Q: How does this 94-residue minibinder sit on its target, a DUF4286 family protein from an Alphaproteobacteria bacterium?

Target: MIYTVEVRRIGGNLPSLMSQMRTWLDHSRFEPDAFRYSVGSPATTFRLDFKVEEEAVAFAKSFGGRILGSFDHARPAARASAAG

Starting design: SKKEPVFIEFKPLSESAMKHKPAILRGGYRFLRYEIDGENVRATARVGRETLRLYFRATGQNVSSIDFEAFSLELLKVNVEMAIYFAERKPRPQ

Here is the predicted structure of the unmutated complex.
């Protein structure tokens, strides 16, 4: 199960924010499976993948992000099919 | 939908490149160029007298249209540091 957190920042210092995220992850001892950032736009979008939901929730809260949809069958039936 | 931004995903720094870690952490490298090979982006930099190759994954609808020359040195610096971070801090079981 993968929990993806999205954080969006308009403006600001990209290297500084990425360093803050790295430091926070290191101090929290959280180890995301992936760390992605967007290019070519004034707003930077970060997407981090976590295997542990509690880690995703904590990161999202700390950086003002949101968890994107999960691929577990426990989520609400917002799709056209039961399996997704 | 087709306007998805391009995302850069860090790859761990290679073991051969990790032997330059002390110089990299001191900022002793200089960017030379980027090259695109499918979803893989190869950054070439110089560290001391040696050539360093850095690999990143770029995904999205318009990867081939990315103007990598618009990347700042500061962004390259963060990319290299994150590549080291992921090479050293492998995922651990909870």
């Amino acid at each position: 199960m993968i929990y993806t957190v999205e954080v969006r920042r308009i403006g600001g210092n990209l290297p500084s924010l990425m360093s803050q995220m790295r430091t926070w992850l290191d101090h929290s001892r959280f180890e995301p499976d992936a760390f992605r950032y967007s290019v070519g736009s004034p707003a930077t979008t970060f997407r981090l993948d976590f295997k542990v939901e509690e880690e995703a929730v904590a990161f999202a809260k700390s950086f003002g992000g949101r968890i994107l949809g999960s691929f577990d069958h426990a989520r609400p039936a917002a799709r056209a099919s039961a399996a997704g | 939908s087709k306007k998805e931004p391009v995302f850069i995903e860090f790859k761990p720094l290679s073991e051969s490149a990790m032997k330059h870690k002390p110089a990299i952490l001191r900022g002793g490298y200089r960017f030379l160029r980027y090259e695109i090979d499918g979803e893989n982006v190869r950054a070439t930099a110089r560290v001391g007298r040696e050539t360093l190759r850095l690999y990143f994954r770029a995904t999205g609808q318009n990867v081939s249209s990315i103007d990598f020359e618009a990347f700042s040195l500061e962004l390259l610096k963060v990319n290299v540091e994150m590549a080291i971070y992921f090479a050293e801090r492998k995922p651990r079981p909870q």

A: The binder's first strand pairs with a target strand, backbone to backbone, from binder I8 to target Y37. Nearby, binder F7 lies across target R36, Y37, S38, T45 and R47. The binder's third helix covers a largely hydrophobic patch including target L14, P15, M18 and F35, with salt bridges around the edge. All structures and outcomes here are computed predictions, untested by experiment.

Q: I need a binder at least as good as the start. Does the F7L/K90E mutant clear that bar?

A: No, it is predicted to fall short, and has no reliable pose. Leucine probably covers less of the target strands than the ring of binder F7 does. Binder loop residue K90 only grazes target E31, but glutamate there could repel it, so either swap may be responsible.

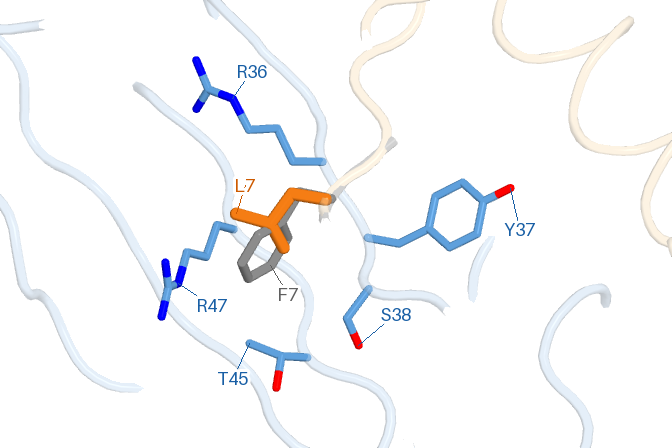
F7L is shown by target R36, Y37, S38, T45 and R47, with the old side chain gray, the new one orange and target residues blue. Throughout, dashed lines are the polar contacts of just the one model drawn; the text counts only contacts that most of the models share.

Q: Is F7W/M82K a stronger binder?

A: No, it is predicted to be far weaker, with no dependable placement. Binder M82, in the third helix, rests against target R22 and F35. Lysine would put positive charge beside an arginine and an aromatic ring, a plausible cost, though the bulkier binder W7 may contribute.

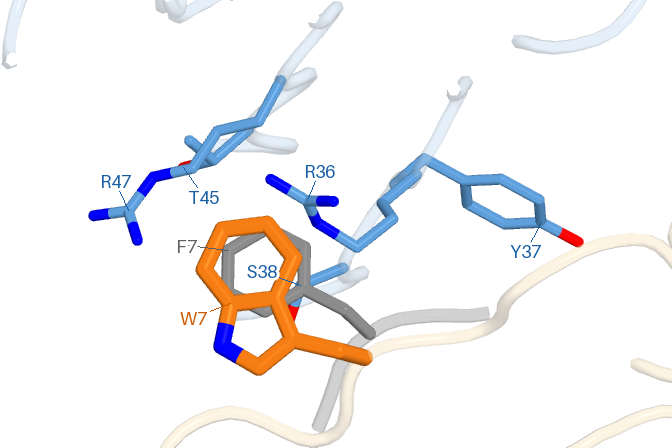
F7W is shown with target R36, Y37, S38, T45 and R47.

Q: Is E4K/F7W expected to enhance or reduce affinity?

A: It is expected to reduce it. Binder W7 keeps the phenylalanine's neighbors, but the loop swap E4K removes a salt bridge to target R47. Binder V6 moves its backbone hydrogen bond from target V39 to S38, and binder I8 and F71 lose touch with target V39. Neither swap can be blamed alone.

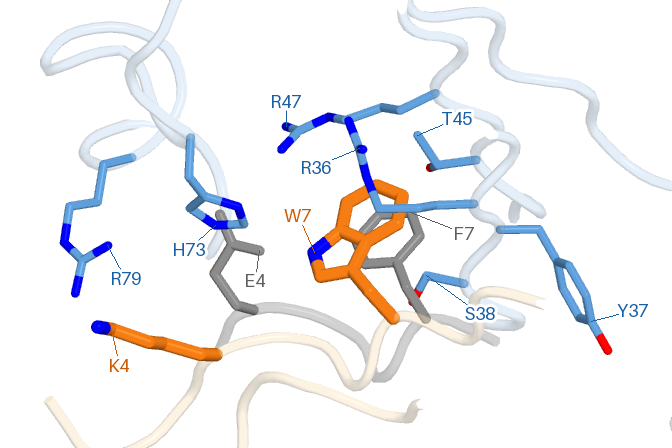
F7W and E4K are shown with target residues including R36, Y37 and R47.

Q: Does M82F/R89Q at least match the start?

A: Yes, it is predicted to surpass it, and becomes the running best. Binder F82 keeps target R22 and F35 and adds M18, suggesting that a ring fills this patch better. Binder loop residue 89 trades a salt bridge with target D26 for contact with E31. The gain comes despite binder E4 also losing its salt bridge.

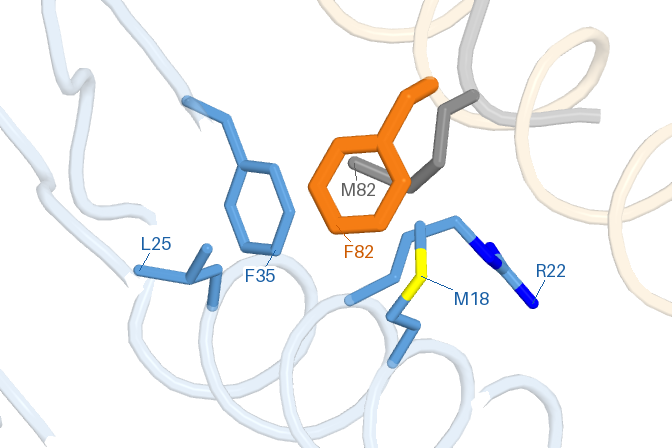
M82F is shown with target M18, R22, L25 and F35.

Q: Does adding F7W/F10W make a stronger binder?

A: No, predicted binding is far weaker, and the pose is uncertain. Binder F10, on the first strand, fits against target M18, F35 and Y37. Tryptophan may be too large there, although both rings grow at once.

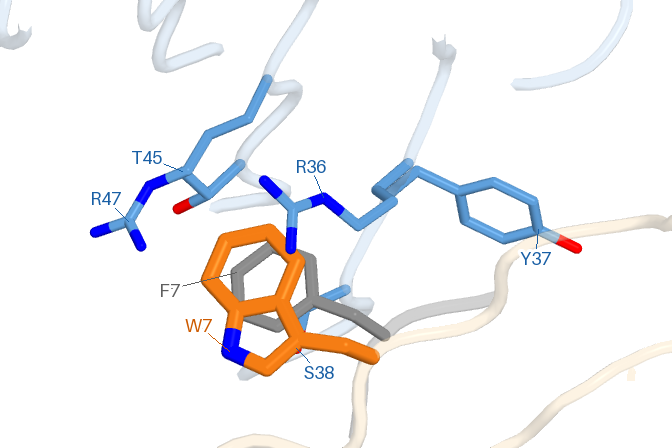
F7W is shown beside target R36, Y37, S38, T45 and R47.

Q: Should F10G/L75Q raise or lower affinity?

A: It is expected to lower it sharply, and no convincing pose emerges. Glycine removes binder F10's ring and may loosen the strand. Glutamine puts a polar group where binder L75, in the third helix, meets target L14, P15 and Y37. Both plausibly erode hydrophobic packing.

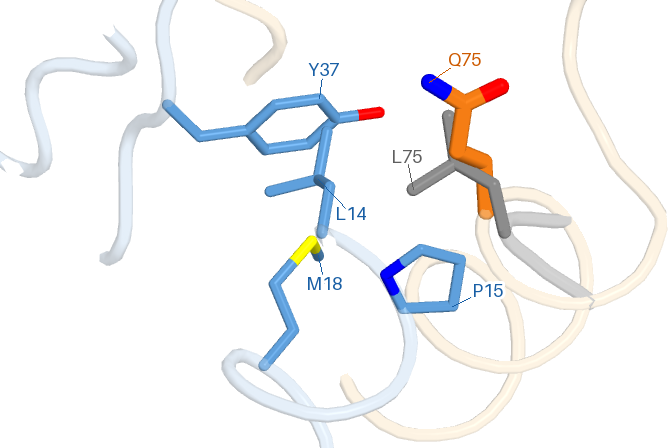
L75Q, laid onto the earlier design's pose, is shown with target L14, P15, M18 and Y37.

Q: Is I8R/F71V at least as good as the running best?

A: No, it is predicted to fall far short, without a settled pose. Arginine brings a long, charged chain to where binder I8 lies against target Y37 and V39, possibly disturbing the strand pairing. Valine also shrinks binder loop residue F71, another neighbor of target V39.

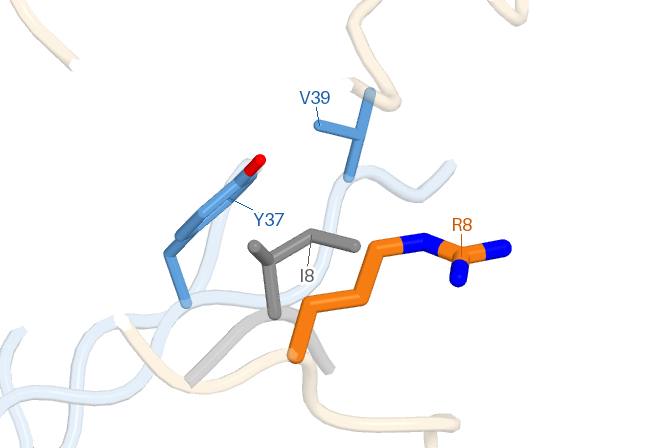
I8R is shown with target Y37 and V39.

Q: Does N79Q/Y85R bind more strongly?

A: Yes, it is predicted to, and both third-helix swaps join the running best. Binder Q79 retains the hydrogen bond to target Y37. Where binder Y85 simply touches target D26, R85 forms a salt bridge with it. That may outweigh repulsion from nearby target R22, though neither swap is tested alone.

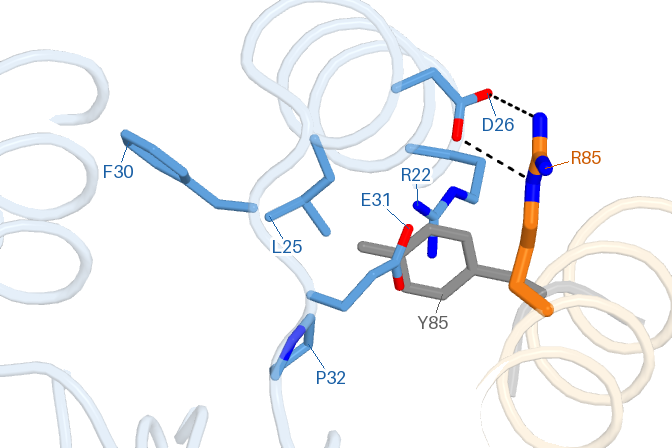
Y85R is shown with target residues including R22 and D26.

Q: Is F7W/A43D expected to enhance or reduce affinity?

A: It is expected to enhance it greatly, making this the running best. Binder W7 meets the same target residues as F7, perhaps covering them more fully, while position 43, in the binder's second helix, has no lasting contact before or after. Binder V6 leaves target V39 for a backbone hydrogen bond to S38, and binder R92 gains a salt bridge to target D33. These contacts don't readily explain so large a gain. The earlier F7W mutants all lose, so the partner swap or the surrounding sequence probably matters.

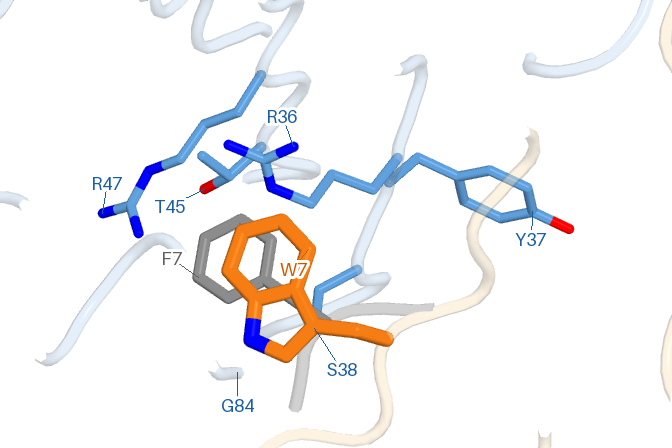
F7W is shown with target residues including R36, Y37, T45 and R47.

Q: Does V78Y/R92W hold up against that running best?

A: No, it is predicted to fall far below it. Binder V78, in the third helix, nestles against target P15, M18 and S19; tyrosine keeps only P15, suggesting it is too bulky. Binder loop residue 92 loses its salt bridge to target D33. The pose shifts, and binder R85 also parts from target D26.

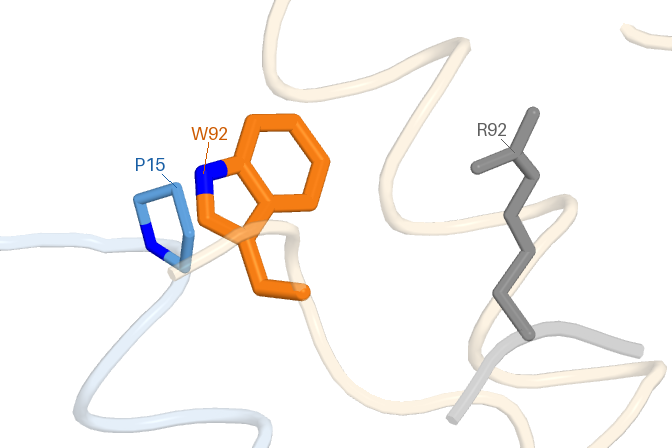
R92W is shown with target P15, the old binder laid onto the new pose.

Q: Is R85H/Q89G a stronger binder?

A: No, it is predicted to bind about as well, so the running best stays. Binder H85 only brushes target R22 and D26, G89 gives up target E31 and P32, and binder R92 loses its salt bridge. These polar edge contacts seem dispensable, perhaps because water competes for them.

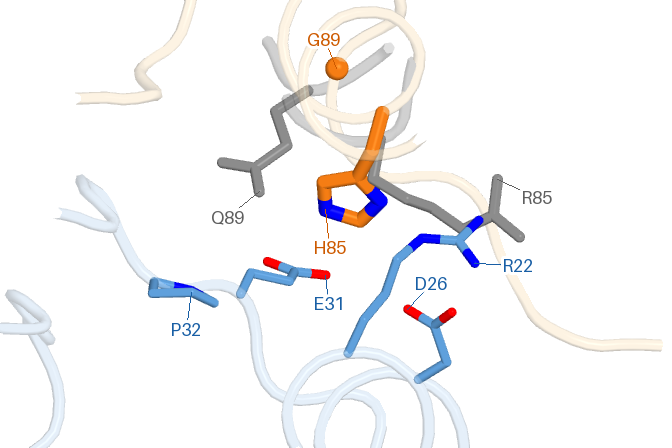
R85H and Q89G are shown with target R22, D26, E31 and P32.

Q: Would P5V/E81Q enhance or reduce affinity?

A: It is expected to do neither, and is not kept. Binder loop position 5 skims target S38 with either side chain. In the third helix, neutral binder Q81 makes more contact with target R22 than glutamate does, to no evident net benefit.

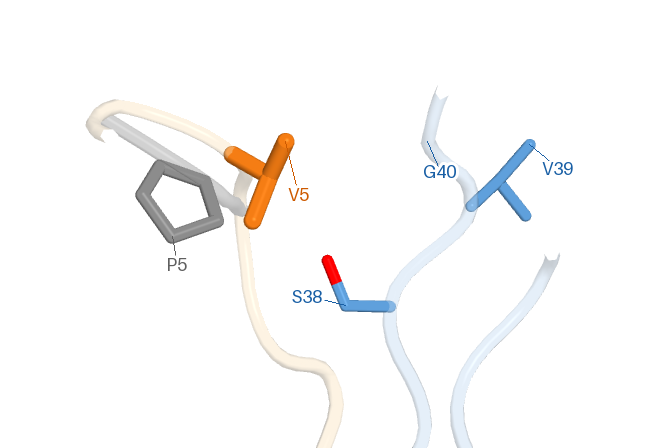
P5V is shown with target S38, V39 and G40.

Q: Does F82G/R92L clear the bar set by the running best?

A: No, it is predicted to miss by a wide margin, with no trustworthy pose. Glycine strips away the binder ring that meets target M18, R22 and F35, and may destabilize the helix. Leucine cannot keep binder R92's salt bridge to target D33, but R85H/Q89G tolerates losing that bridge, so F82G is the likelier cause.

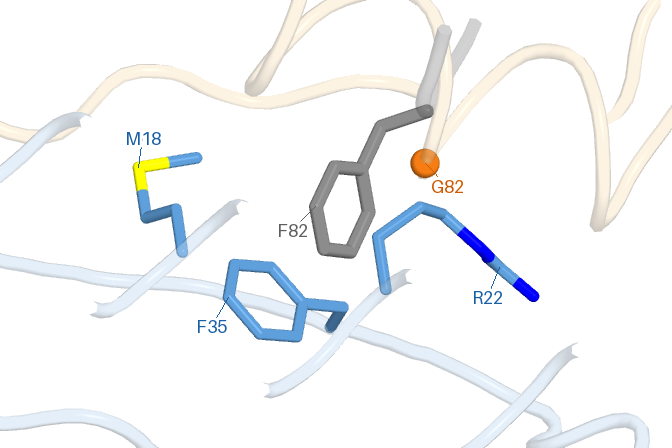
F82G, laid onto the earlier design's pose, is shown with target M18, R22 and F35.

Q: Does F10I/F82L bind more tightly?

A: No, modelled binding is far weaker. Binder I10 keeps the backbone hydrogen bond to target F35, but binder L82 no longer reaches target M18. The pose shifts, and binder R85 loses packing against target R22 and D26. Hydrophobicity alone seems insufficient; ring size or shape probably matters at one or both positions.

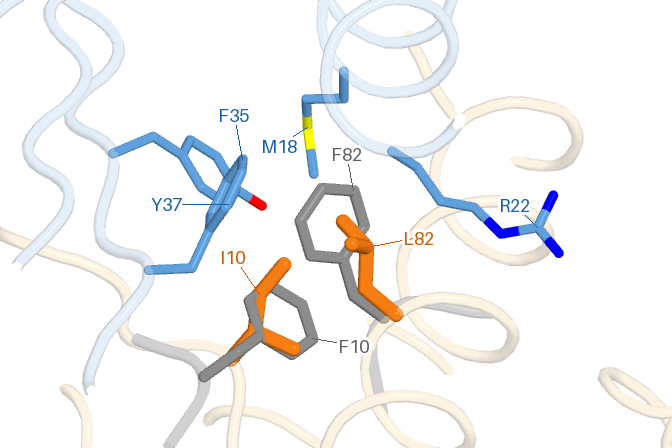
F10I and F82L are shown with target M18, R22, F35 and Y37.

Q: Which way is V6P/E74D expected to move affinity?

A: Neither way, so the running best stands. Binder P6 preserves the loop's backbone hydrogen bond to target S38, and the shorter binder D74, in the third helix, still touches target P15. Neither contact appears to need the original side chain.

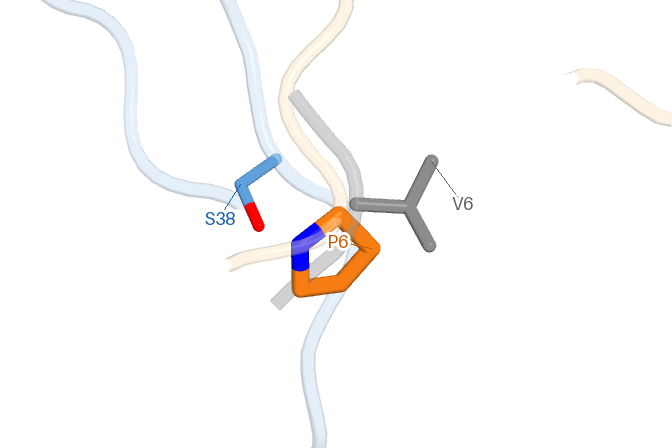
V6P is shown with target S38.

Q: Does V6I/P12I at least equal the running best?

A: No, it is predicted to be far worse. Binder I6 keeps the bond to target S38, and binder loop position 12 loses only a glancing contact with target D33. However, binder E9 loses its salt bridge to target R36, and binder F10 its backbone bond to target F35, despite gaining side-chain contacts. Proline's rigidity may hold the end of the strand in place for pairing.

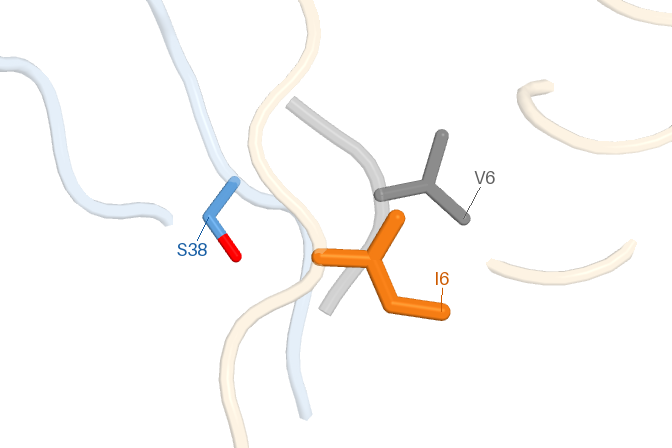
V6I is shown with target S38.

Q: Which design is best overall?

A: The one carrying F7W/A43D/N79Q/M82F/Y85R/R89Q, which has a confidently modelled interface and is predicted to bind far better than the start.

Final design: SKKEPVWIEFKPLSESAMKHKPAILRGGYRFLRYEIDGENVRDTARVGRETLRLYFRATGQNVSSIDFEAFSLELLKVQVEFAIRFAEQKPRPQ

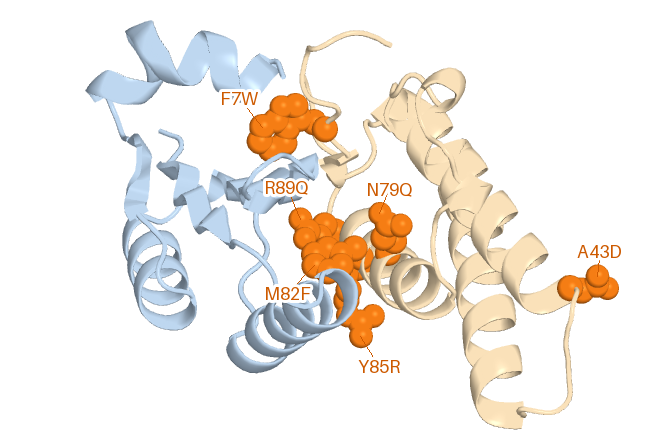
The final complex is shown with the target pale blue, the binder pale orange and side chains that differ from the start as orange spheres.

Q: What does this target want from a binder?

A: The predictions favor a paired strand beside a closely fitting hydrophobic helix face. Binder I8 and F10 pair with target Y37 and F35, flanked by an aromatic ring at binder position 7 (tryptophan in the best design) and proline at 12. On the binder helix, they favor leucine at 75, compact valine at 78 and phenylalanine at 82 over target L14, P15, M18 and F35, with a hydrogen-bonding amide at binder position 79. Binder R85 and R92 complement target D26 and D33, although those bridges appear optional.

The predictions disfavor charge at binder positions 8 or 82, a polar residue at 75, extra bulk at 10 or 78, and smaller side chains at 10 or 82. Because every mutant pairs two swaps, each single-position preference remains an inference.